User: How does this antibody Fv sit on its target, a WXG100 family type VII secretion target from Eubacteriales?

Target: MAQTVKIDTARLERDCSQFESGIRELEKCLQEMKESVEELHQSWEGPSHDTFVSNFNQSFEQMVQAGQSLTVYLESLRQSQRDYTGCEEQVRNLIQKL

Starting design: VH: QVQLQESGPGLVAPSQSLSITCTVSGFSLTSYFVNWVRQPPGKGLEWLGMIWGNGLTLYNSALKSRLSISKDNSKSQVFLKMNSLHTDDTARYYCARADNLIMDYWGQGTTVTVSS VL: DIVLTQSPASLSASVGETVTITCRASGNVGLSFAWYQQKQGKSPQLLVYYSFLLADGVPSRFSGSGSGTQYSLKINSLQPDDFGSYYCQHFKATYSTFGGGTKLEIK

The two are predicted to dock like this:
């Protein structure tokens, strides 16, 4: 049995664009947090500070990676939508010839 | 141990096609990007394109009409093909593994000379 | 496409000195930014990613900084092994370009 897939291409593009805008805002927040962490180094040193910076860097990396992985997945989704639209046009052209 | 090794033709005539194979070990092609980068003699690095674990390909916009990147996951091989070669395409060609578009392991590169 | 402009193109320094290499982007690349080192006759190696995170095995005397369109790589207390070429890279919007490179030579 074939699954029926419905794609609203205009809505899909808007939703992808909104996700990408959210990813950019996340990166902006992460950059501001990084700057704040760097300022702490000027007034705070020692083993506790080193542990804090290490934990921050690890969390920072994971969040940036997640945002970039989502960007790649959104491009993959847009590629699939373009392929589907091409298939629909071919079917419509065949129907018009009948 | 992560390794990448490029294998190419060495010398190619203008207007012909270039084919380079990147053979990888120590990681799965389904889990990482592989990028292609070239470096003309005495010059800087130029990104050519990449292929993702799911087969998504992205290309340098200036070259994409001449480039094709593909892979064979079962052979652990990634392929670069470039058509319509010019002498300006003379370079050392690298493949590199990327984790989220950051190239952490590089092959040694293979030199391709485009000359009549 | 976003163009990366590196400066200086060439730099001479002595062991023990501190140097700074800069990279300017023609558009905002945010955290999608990295630095690579290439020693004479060798393949490039990752130094810094996401603007400031050090790759595994890179000494702490290397540091990256910057945001938006202005980025820097600082090398404190140069060692003999640090001489070679340095390249910046952006990878915003799932494509990439490199800067023109900076050749760091022993004085």
């Amino acid at each position: 049995m074939a699954q029926t897939v419905k794609i609203d291409t205009a809505r899909l593009e808007r939703d992808c664009s909104q996700f990408e805008s959210g990813i950019r805002e996340l990166e902006k927040c992460l950059q501001e947090m990084k700057e704040s962490v760097e300022e702490l180094h000027q007034s705070w040193e020692g083993p506790s500070h080193d542990t804090f910076v290490s934990n921050f860097n690890q969390s920072f990396e994971q969040m940036v990676q997640a945002g970039q992985s989502l960007t790649v997945y959104l491009e993959s989704l847009r590629q699939s939508q373009r392929d589907y639209t091409g298939c629909e046009e071919q079917v419509r052209n065949l129907i018009q010839k009948l | 141990q992560v390794q990448l090794q490029e294998s190419g033709p060495g010398l190619v005539a203008p207007s012909q096609s270039l084919s380079i194979t990147c053979t990888v070990s120590g990681f799965s092609l389904t889990s990482y990007f592989v990028n292609w980068v070239r470096q003309p003699p005495g010059k800087g690095l130029e990104w050519l394109g990449m292929i993702w674990g799911n087969g998504l390909t992205l290309y340098n916009s200036a070259l994409k009409s001449r480039l094709s990147i593909s892979k064979d996951n079962s052979k652990s091989q990634v392929f670069l093909k470039m058509n319509s070669l010019h002498t300006d395409d003379t370079a050392r060609y690298y493949c590199a593994r990327a984790d989220n578009l950051i190239m952490d392991y590089w092959g040694q590169g293979t030199t391709v000379t485009v000359s009549s | 496409d976003i163009v990366l402009t590196q400066s200086p193109a060439s730099l001479s320094a002595s062991v023990g000195e501190t140097v700074t290499i800069t990279c300017r982007a023609s558009g905002n690349v945010g955290l999608s930014f990295a630095w690579y080192q290439q020693k004479q006759g060798k393949s490039p190696q990752l130094l810094v990613y996401y603007s400031f995170l050090l790759a595994d095995g890179v000494p702490s005397r290397f540091s990256g900084s910057g945001s938006g369109t202005q980025y820097s790589l600082k090398i404190n207390s140069l060692q003999p092994d640090d001489f070679g070429s340095y390249y910046c890279q952006h990878f915003k919007a799932t494509y990439s370009t490199f800067g023109g490179g900076t050749k760091l030579e022993i004085k």

Advisor: It lies across target helices. Numbering each chain sequentially, heavy-chain Phe33 and Trp52 rest on target Val72, while light-chain Leu31, Tyr50, Phe52 and Leu53 cover a patch around target Phe60, Glu61 and Val64. Every structure and binding effect here is a computed prediction, not a measurement.

User: What happens with isoleucine in place of both heavy-chain Asn100 and light-chain Leu31, plus serine in place of light-chain Tyr50?

Advisor: The mutant is far less likely to bind, by the model, and has no reliable placement. Asn100 hydrogen-bonds to target Ser69, which isoleucine's side chain cannot do, and Leu31 and Tyr50 flank target Val64. Any of these edits could be responsible.

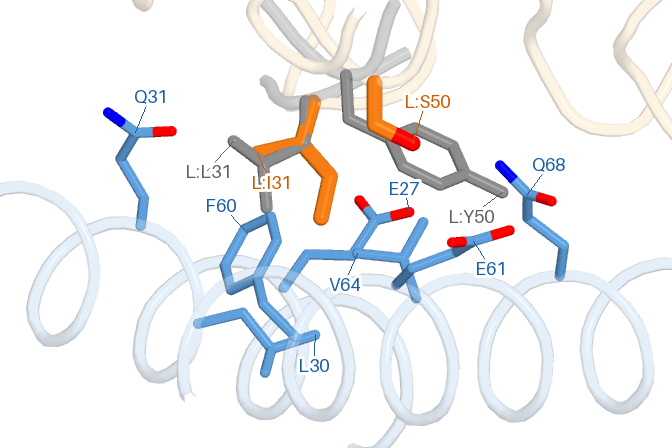
Light-chain Leu31 to isoleucine and Tyr50 to serine near target Phe60, Val64 and Gln68, with old side chains gray, new ones orange and target residues blue. These views use one predicted model apiece and draw its polar contacts as dashes; some don't hold up in repeat predictions, and the text doesn't count them.

User: Isoleucine in place of heavy-chain Leu56, and histidine in place of light-chain Phe91?

Advisor: Predicted binding becomes more likely, making this the current lead. Both old residues only graze the target. Ile56 now lies against its Ser76 and Gln79, and polar His91 hydrogen-bonds to its Gln68, though their effects cannot be separated.

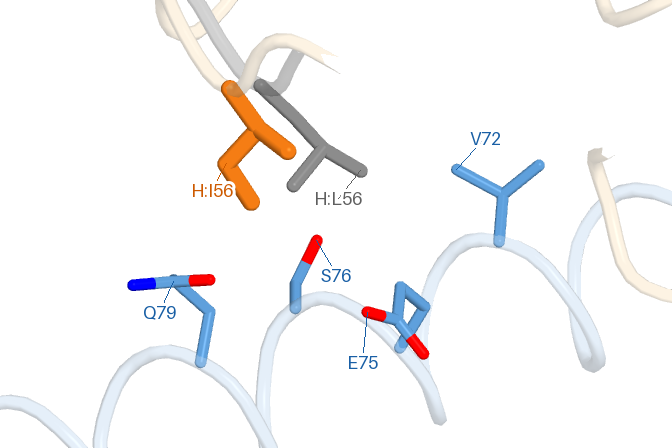
Heavy-chain Leu56 to isoleucine, near target Ser76 and Gln79.

User: Tyrosine in place of light-chain Phe52?

Advisor: This mutant is more likely to bind, by the model, and becomes the current lead. The ring stays against target Lys34 and Phe60, and a new hydrogen bond to target Asn57 suggests the hydroxyl helps.

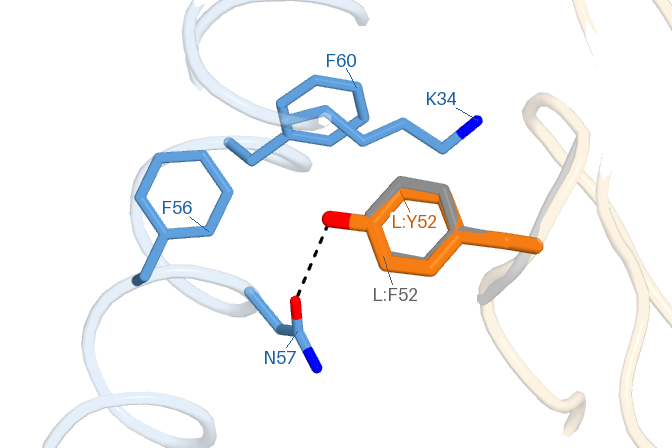
Light-chain Phe52 to tyrosine, near target Lys34, Asn57 and Phe60.

User: Methionine in place of light-chain Leu53?

Advisor: The model finds binding far less likely. Leucine touches target Asn57 and Glu61, whereas methionine touches Phe60 and Glu61, and light-chain Tyr52 also stops resting on Asn57. Leucine's compact branch may fit this spot better than a flexible chain.

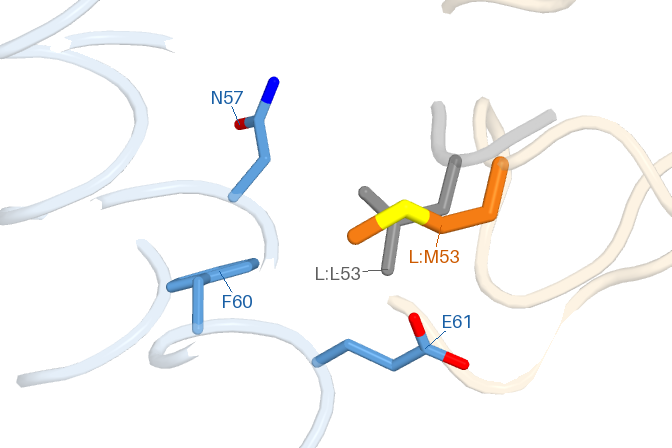
Light-chain Leu53 to methionine, near target Asn57, Phe60 and Glu61.

User: Asparagine in place of light-chain Ser51?

Advisor: It is more likely to bind, by the model, and takes over as the current lead. Neither residue does more than brush the target, so the benefit may be indirect: neighboring Tyr52 leaves target Asn57 for Gln31 and a hydrogen bond to Glu35. Heavy-chain Leu101 also reaches target Val72.

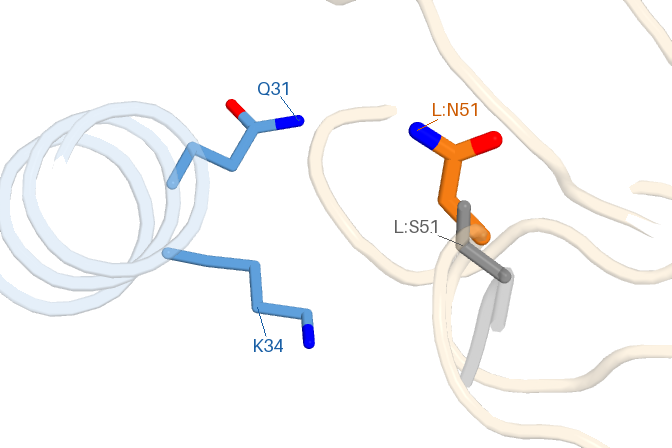
Light-chain Ser51 to asparagine, near target Gln31 and Lys34.

User: Aspartate in place of light-chain Tyr49, and isoleucine in place of light-chain Tyr52?

Advisor: Binding is far less likely, and the model cannot place the mutant confidently. Tyr49 hydrogen-bonds to target Glu61, which aspartate might repel, while isoleucine lacks the ring that covers target Lys34 and Phe60. Either could matter.

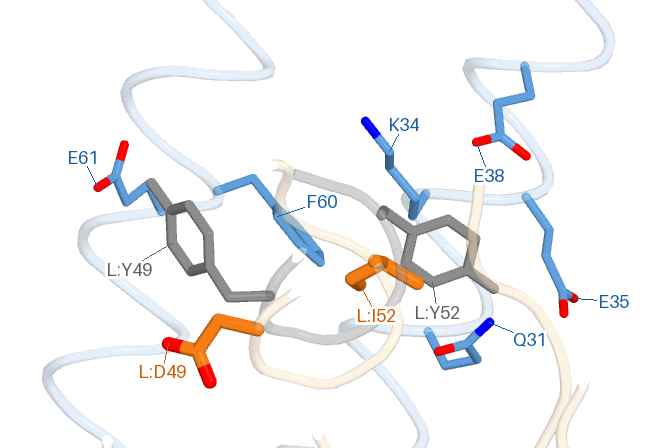
Light-chain Tyr49 to aspartate and Tyr52 to isoleucine, near target Lys34, Phe60 and Glu61.

User: Tryptophan in place of heavy-chain Leu101, and serine in place of light-chain Tyr52?

Advisor: The predicted chance of binding drops sharply. Tryptophan keeps leucine's contact with target Val72, but little Ser52 only skims target Lys34, abandoning Gln31, Glu35 and Phe60. The missing ring is the likelier cause, though tryptophan may contribute.

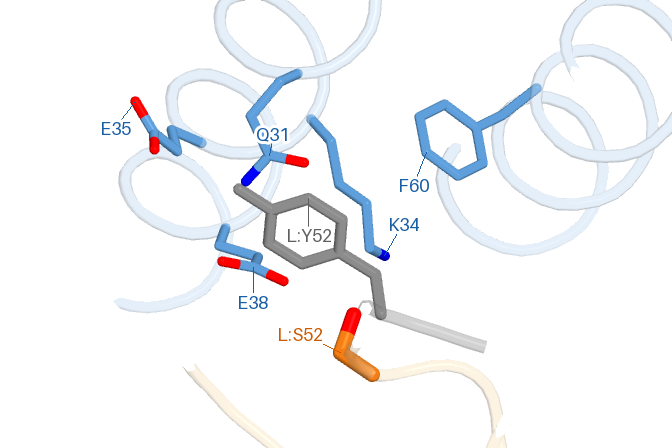
Light-chain Tyr52 to serine, near target Gln31, Lys34, Glu35 and Phe60.

User: Asparagine in place of heavy-chain Asp99?

Advisor: Binding is about as likely, by the model, so the current lead stays. Charged or neutral, this CDR-H3 residue makes no lasting target contact.

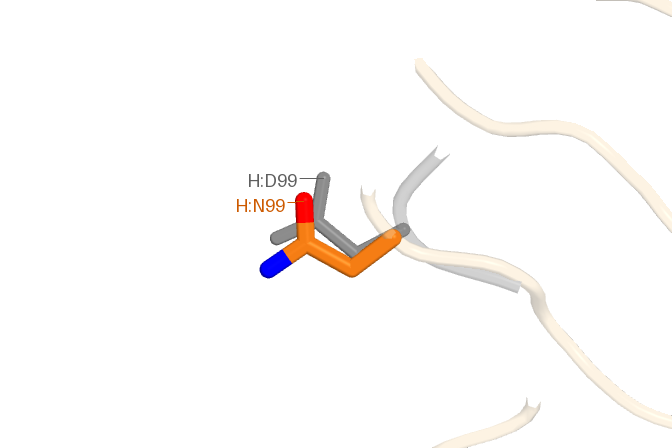
Heavy-chain Asp99 to asparagine, with no target residue close enough to draw.

User: Phenylalanine in place of light-chain Leu53?

Advisor: The mutant is less likely to bind, by the model. The ring keeps target Phe60 and Glu61 but loses Asn57, and light-chain Tyr52 loses target Gln31 and Glu35. Its bulk may unsettle the CDR-L2 loop.

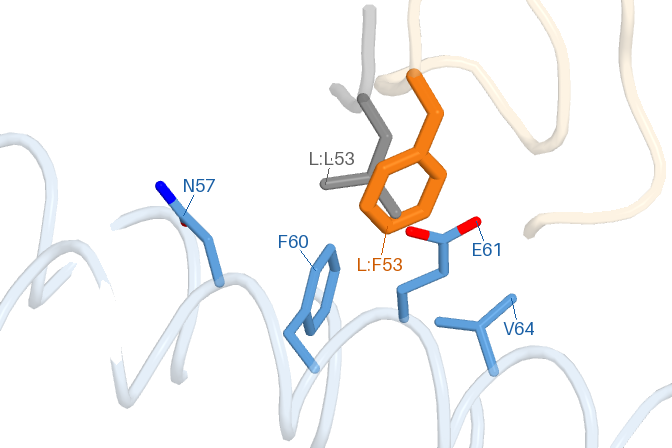
Light-chain Leu53 to phenylalanine, near target Asn57, Phe60 and Glu61.

User: Glutamine in place of heavy-chain Asn100?

Advisor: The prediction hardly moves, and Asn100 stays. The longer amide still hydrogen-bonds to target Ser69, so either length seems to serve.

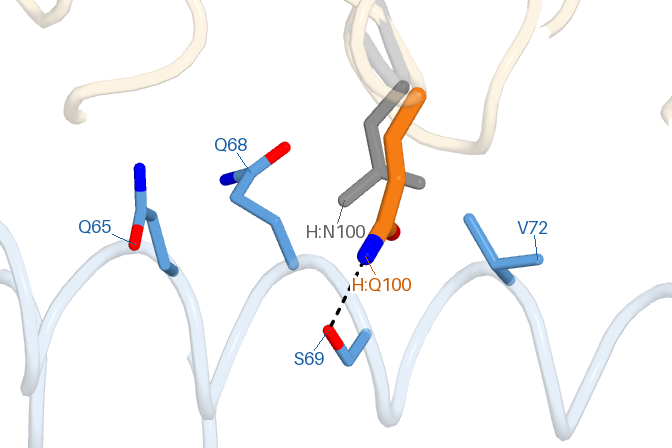
Heavy-chain Asn100 to glutamine, near target Gln68 and Ser69.

User: Isoleucine in place of heavy-chain Met103, phenylalanine in place of light-chain His91, and serine in place of light-chain Lys92?

Advisor: Together they make binding more likely, by the model, and form the current lead. Before and after, position 91 only grazes target Gln68, and the others make no stable target contact. However, light-chain Ala93 now meets target Thr71, Val72 and Glu75, so CDR-L3 may sit better. No single edit can be credited.

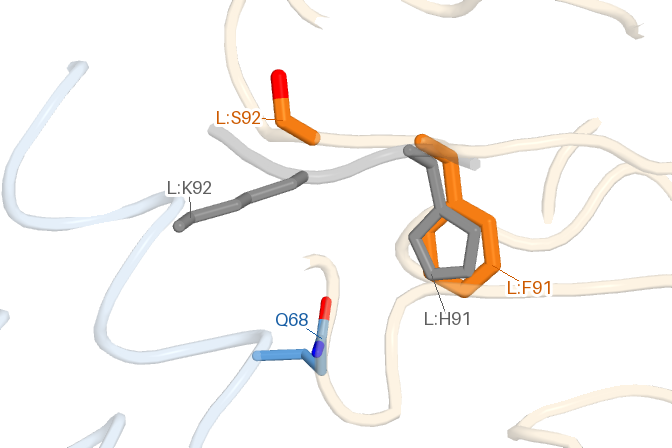
Light-chain His91 to phenylalanine and Lys92 to serine, with target Gln68.

User: Tyrosine in place of heavy-chain Ile56?

Advisor: The model rates binding about equally likely, so Ile56 remains. The larger ring keeps target Gln79 and gives up Ser76 at no evident cost.

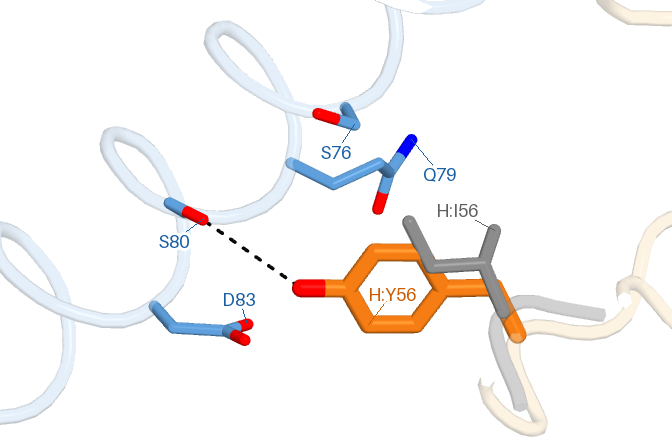
Heavy-chain Ile56 to tyrosine, near target Ser76 and Gln79.

User: Phenylalanine in place of light-chain Tyr52?

Advisor: Predicted binding is essentially unchanged, and Tyr52 stays. Hydrogen bonds to target Gln31 and Glu35 vanish, but the ring still covers Gln31, Lys34 and Phe60 and adds Glu38. The hydroxyl's earlier advantage apparently depends on its surroundings.

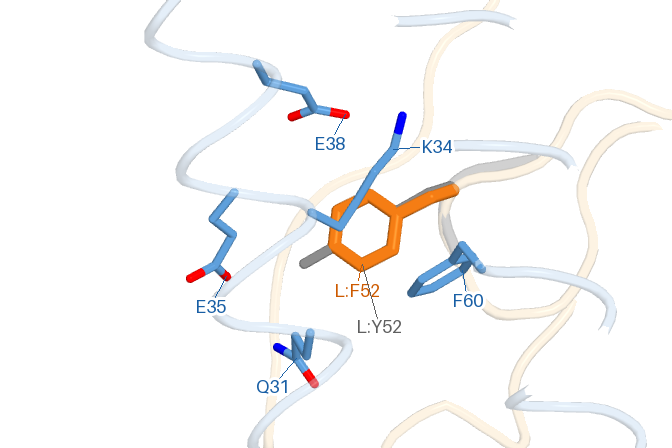
Light-chain Tyr52 to phenylalanine, near target Gln31, Lys34, Glu35 and Phe60.

User: Arginine in place of light-chain Ser32, and phenylalanine in place of light-chain Leu53?

Advisor: This pair is less likely to bind, by the model. Arginine trades serine's hydrogen bond to target Gln68 for salt bridges to Glu20 and Glu27, but approaches the target's positive Arg24. Phe53 again loses target Asn57; since it is unfavorable alone, arginine's own effect is unclear.

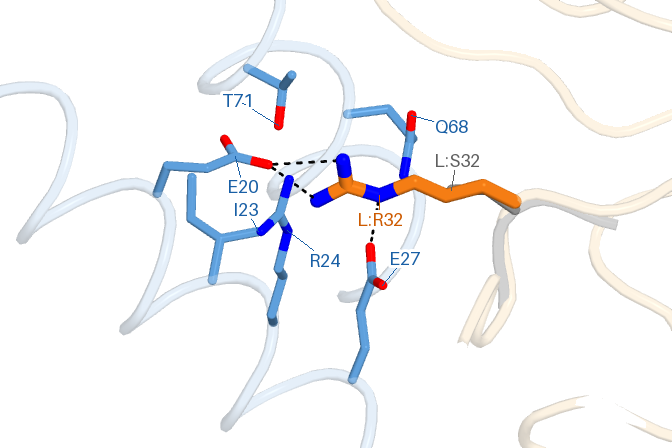
Light-chain Ser32 to arginine, near target Glu20, Arg24, Glu27 and Gln68.

User: Serine in place of heavy-chain Asn54, and histidine in place of heavy-chain Ile56?

Advisor: Binding looks about as likely to the model, and neither edit is kept. Serine loses only a faint touch on target Ser76, and histidine also leaves Ser76 while retaining Gln79. This edge of CDR-H2 seems tolerant.

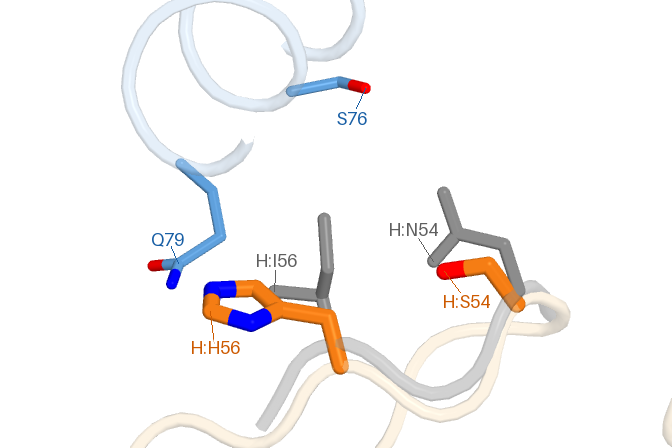
Heavy-chain Asn54 to serine and Ile56 to histidine, near target Ser76 and Gln79.

User: Leucine in place of heavy-chain Ile56?

Advisor: The predicted likelihood of binding holds steady, so the current lead stands. Leucine keeps target Gln79 without Ser76, suggesting that isoleucine's extra contact matters little here.

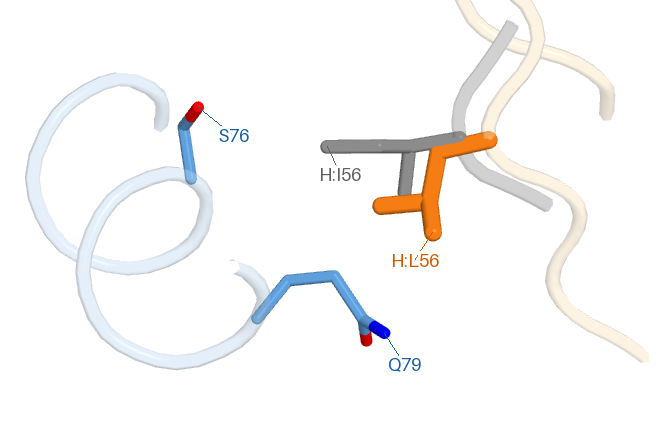
Heavy-chain Ile56 to leucine, near target Ser76 and Gln79.

User: On the light chain, leucine in place of Gly30, and phenylalanine in place of both Tyr50 and Leu53?

Advisor: The model makes this mutant less likely to bind. Leu30 reaches target Arg24, Glu27 and Lys28, which glycine does not, and both new rings keep their predecessors' contacts, including target Asn57. Yet light-chain Tyr52 loses target Gln31 and Glu35, as in the other Phe53 mutants. That hints at a disturbed loop without isolating the cause.

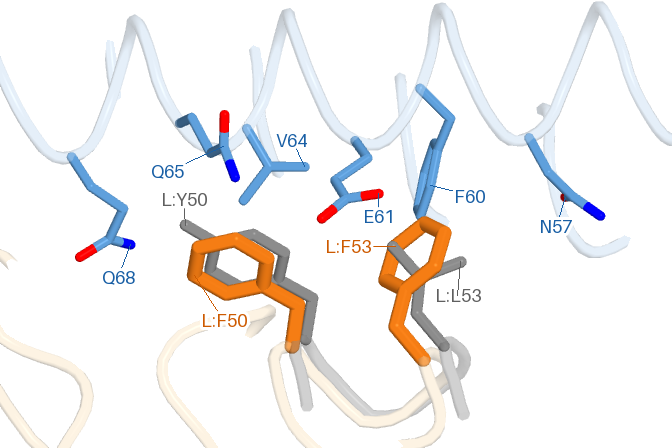
Light-chain Tyr50 and Leu53 to phenylalanine, near target Asn57, Phe60, Val64 and Gln68.

User: Tyrosine in place of light-chain Val29?

Advisor: It is neither more nor less likely to bind, by the model, and Val29 stays. Neither side chain engages the target consistently.

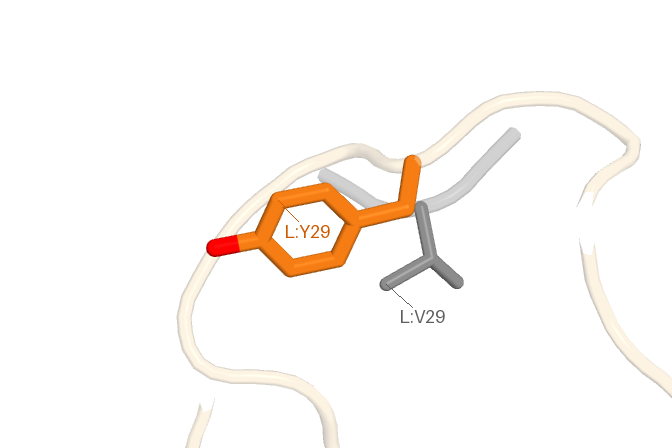
Light-chain Val29 to tyrosine, with no target residue close enough to draw.

User: Which design comes out best overall?

Advisor: The current lead, which differs from the start by heavy-chain Ile56 and Ile103 and light-chain Asn51, Tyr52 and Ser92. By the model, it is far more likely to bind than the starting design, and its interface is confidently predicted.

Final design: VH: QVQLQESGPGLVAPSQSLSITCTVSGFSLTSYFVNWVRQPPGKGLEWLGMIWGNGITLYNSALKSRLSISKDNSKSQVFLKMNSLHTDDTARYYCARADNLIIDYWGQGTTVTVSS VL: DIVLTQSPASLSASVGETVTITCRASGNVGLSFAWYQQKQGKSPQLLVYYNYLLADGVPSRFSGSGSGTQYSLKINSLQPDDFGSYYCQHFSATYSTFGGGTKLEIK

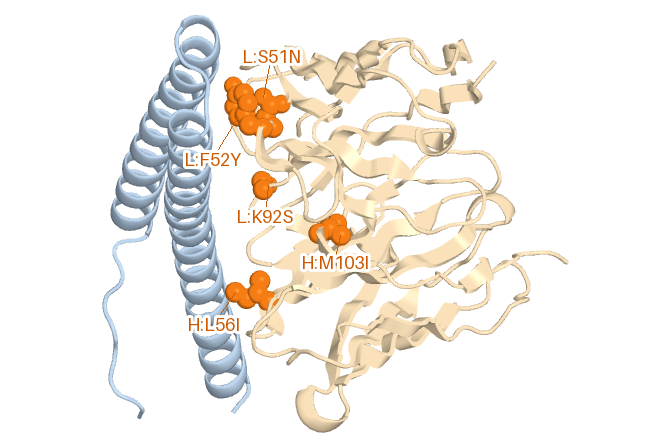
The whole final complex, with the target pale blue, the binder pale orange and side chains that differ from the start as orange spheres.

User: What does this target want from a binder?

Advisor: The predictions favor close cover of the target's Phe60 and Val64 patch: an aromatic ring at light-chain 52 and leucine at 53, supported by Leu31 and Tyr50, with asparagine preferred to serine at 51. Around target Val72, the favored design places heavy-chain Phe33, Trp52 and Leu101 and light-chain Ala93. Uncharged polar groups supply hydrogen bonds: light-chain Tyr49 to target Glu61, light-chain Ser32 to target Gln68, and either amide at heavy-chain 100 to target Ser69. Many of these residues are never varied alone, so their roles are inferred from contacts.

Heavy-chain 56 accepts varied side chains, and the edits at heavy-chain 99 and light-chain 29 make little predicted difference. The predictions argue against methionine or phenylalanine at light-chain 53 and, from combined edits only, against losing the rings at light-chain 49, 50 or 52.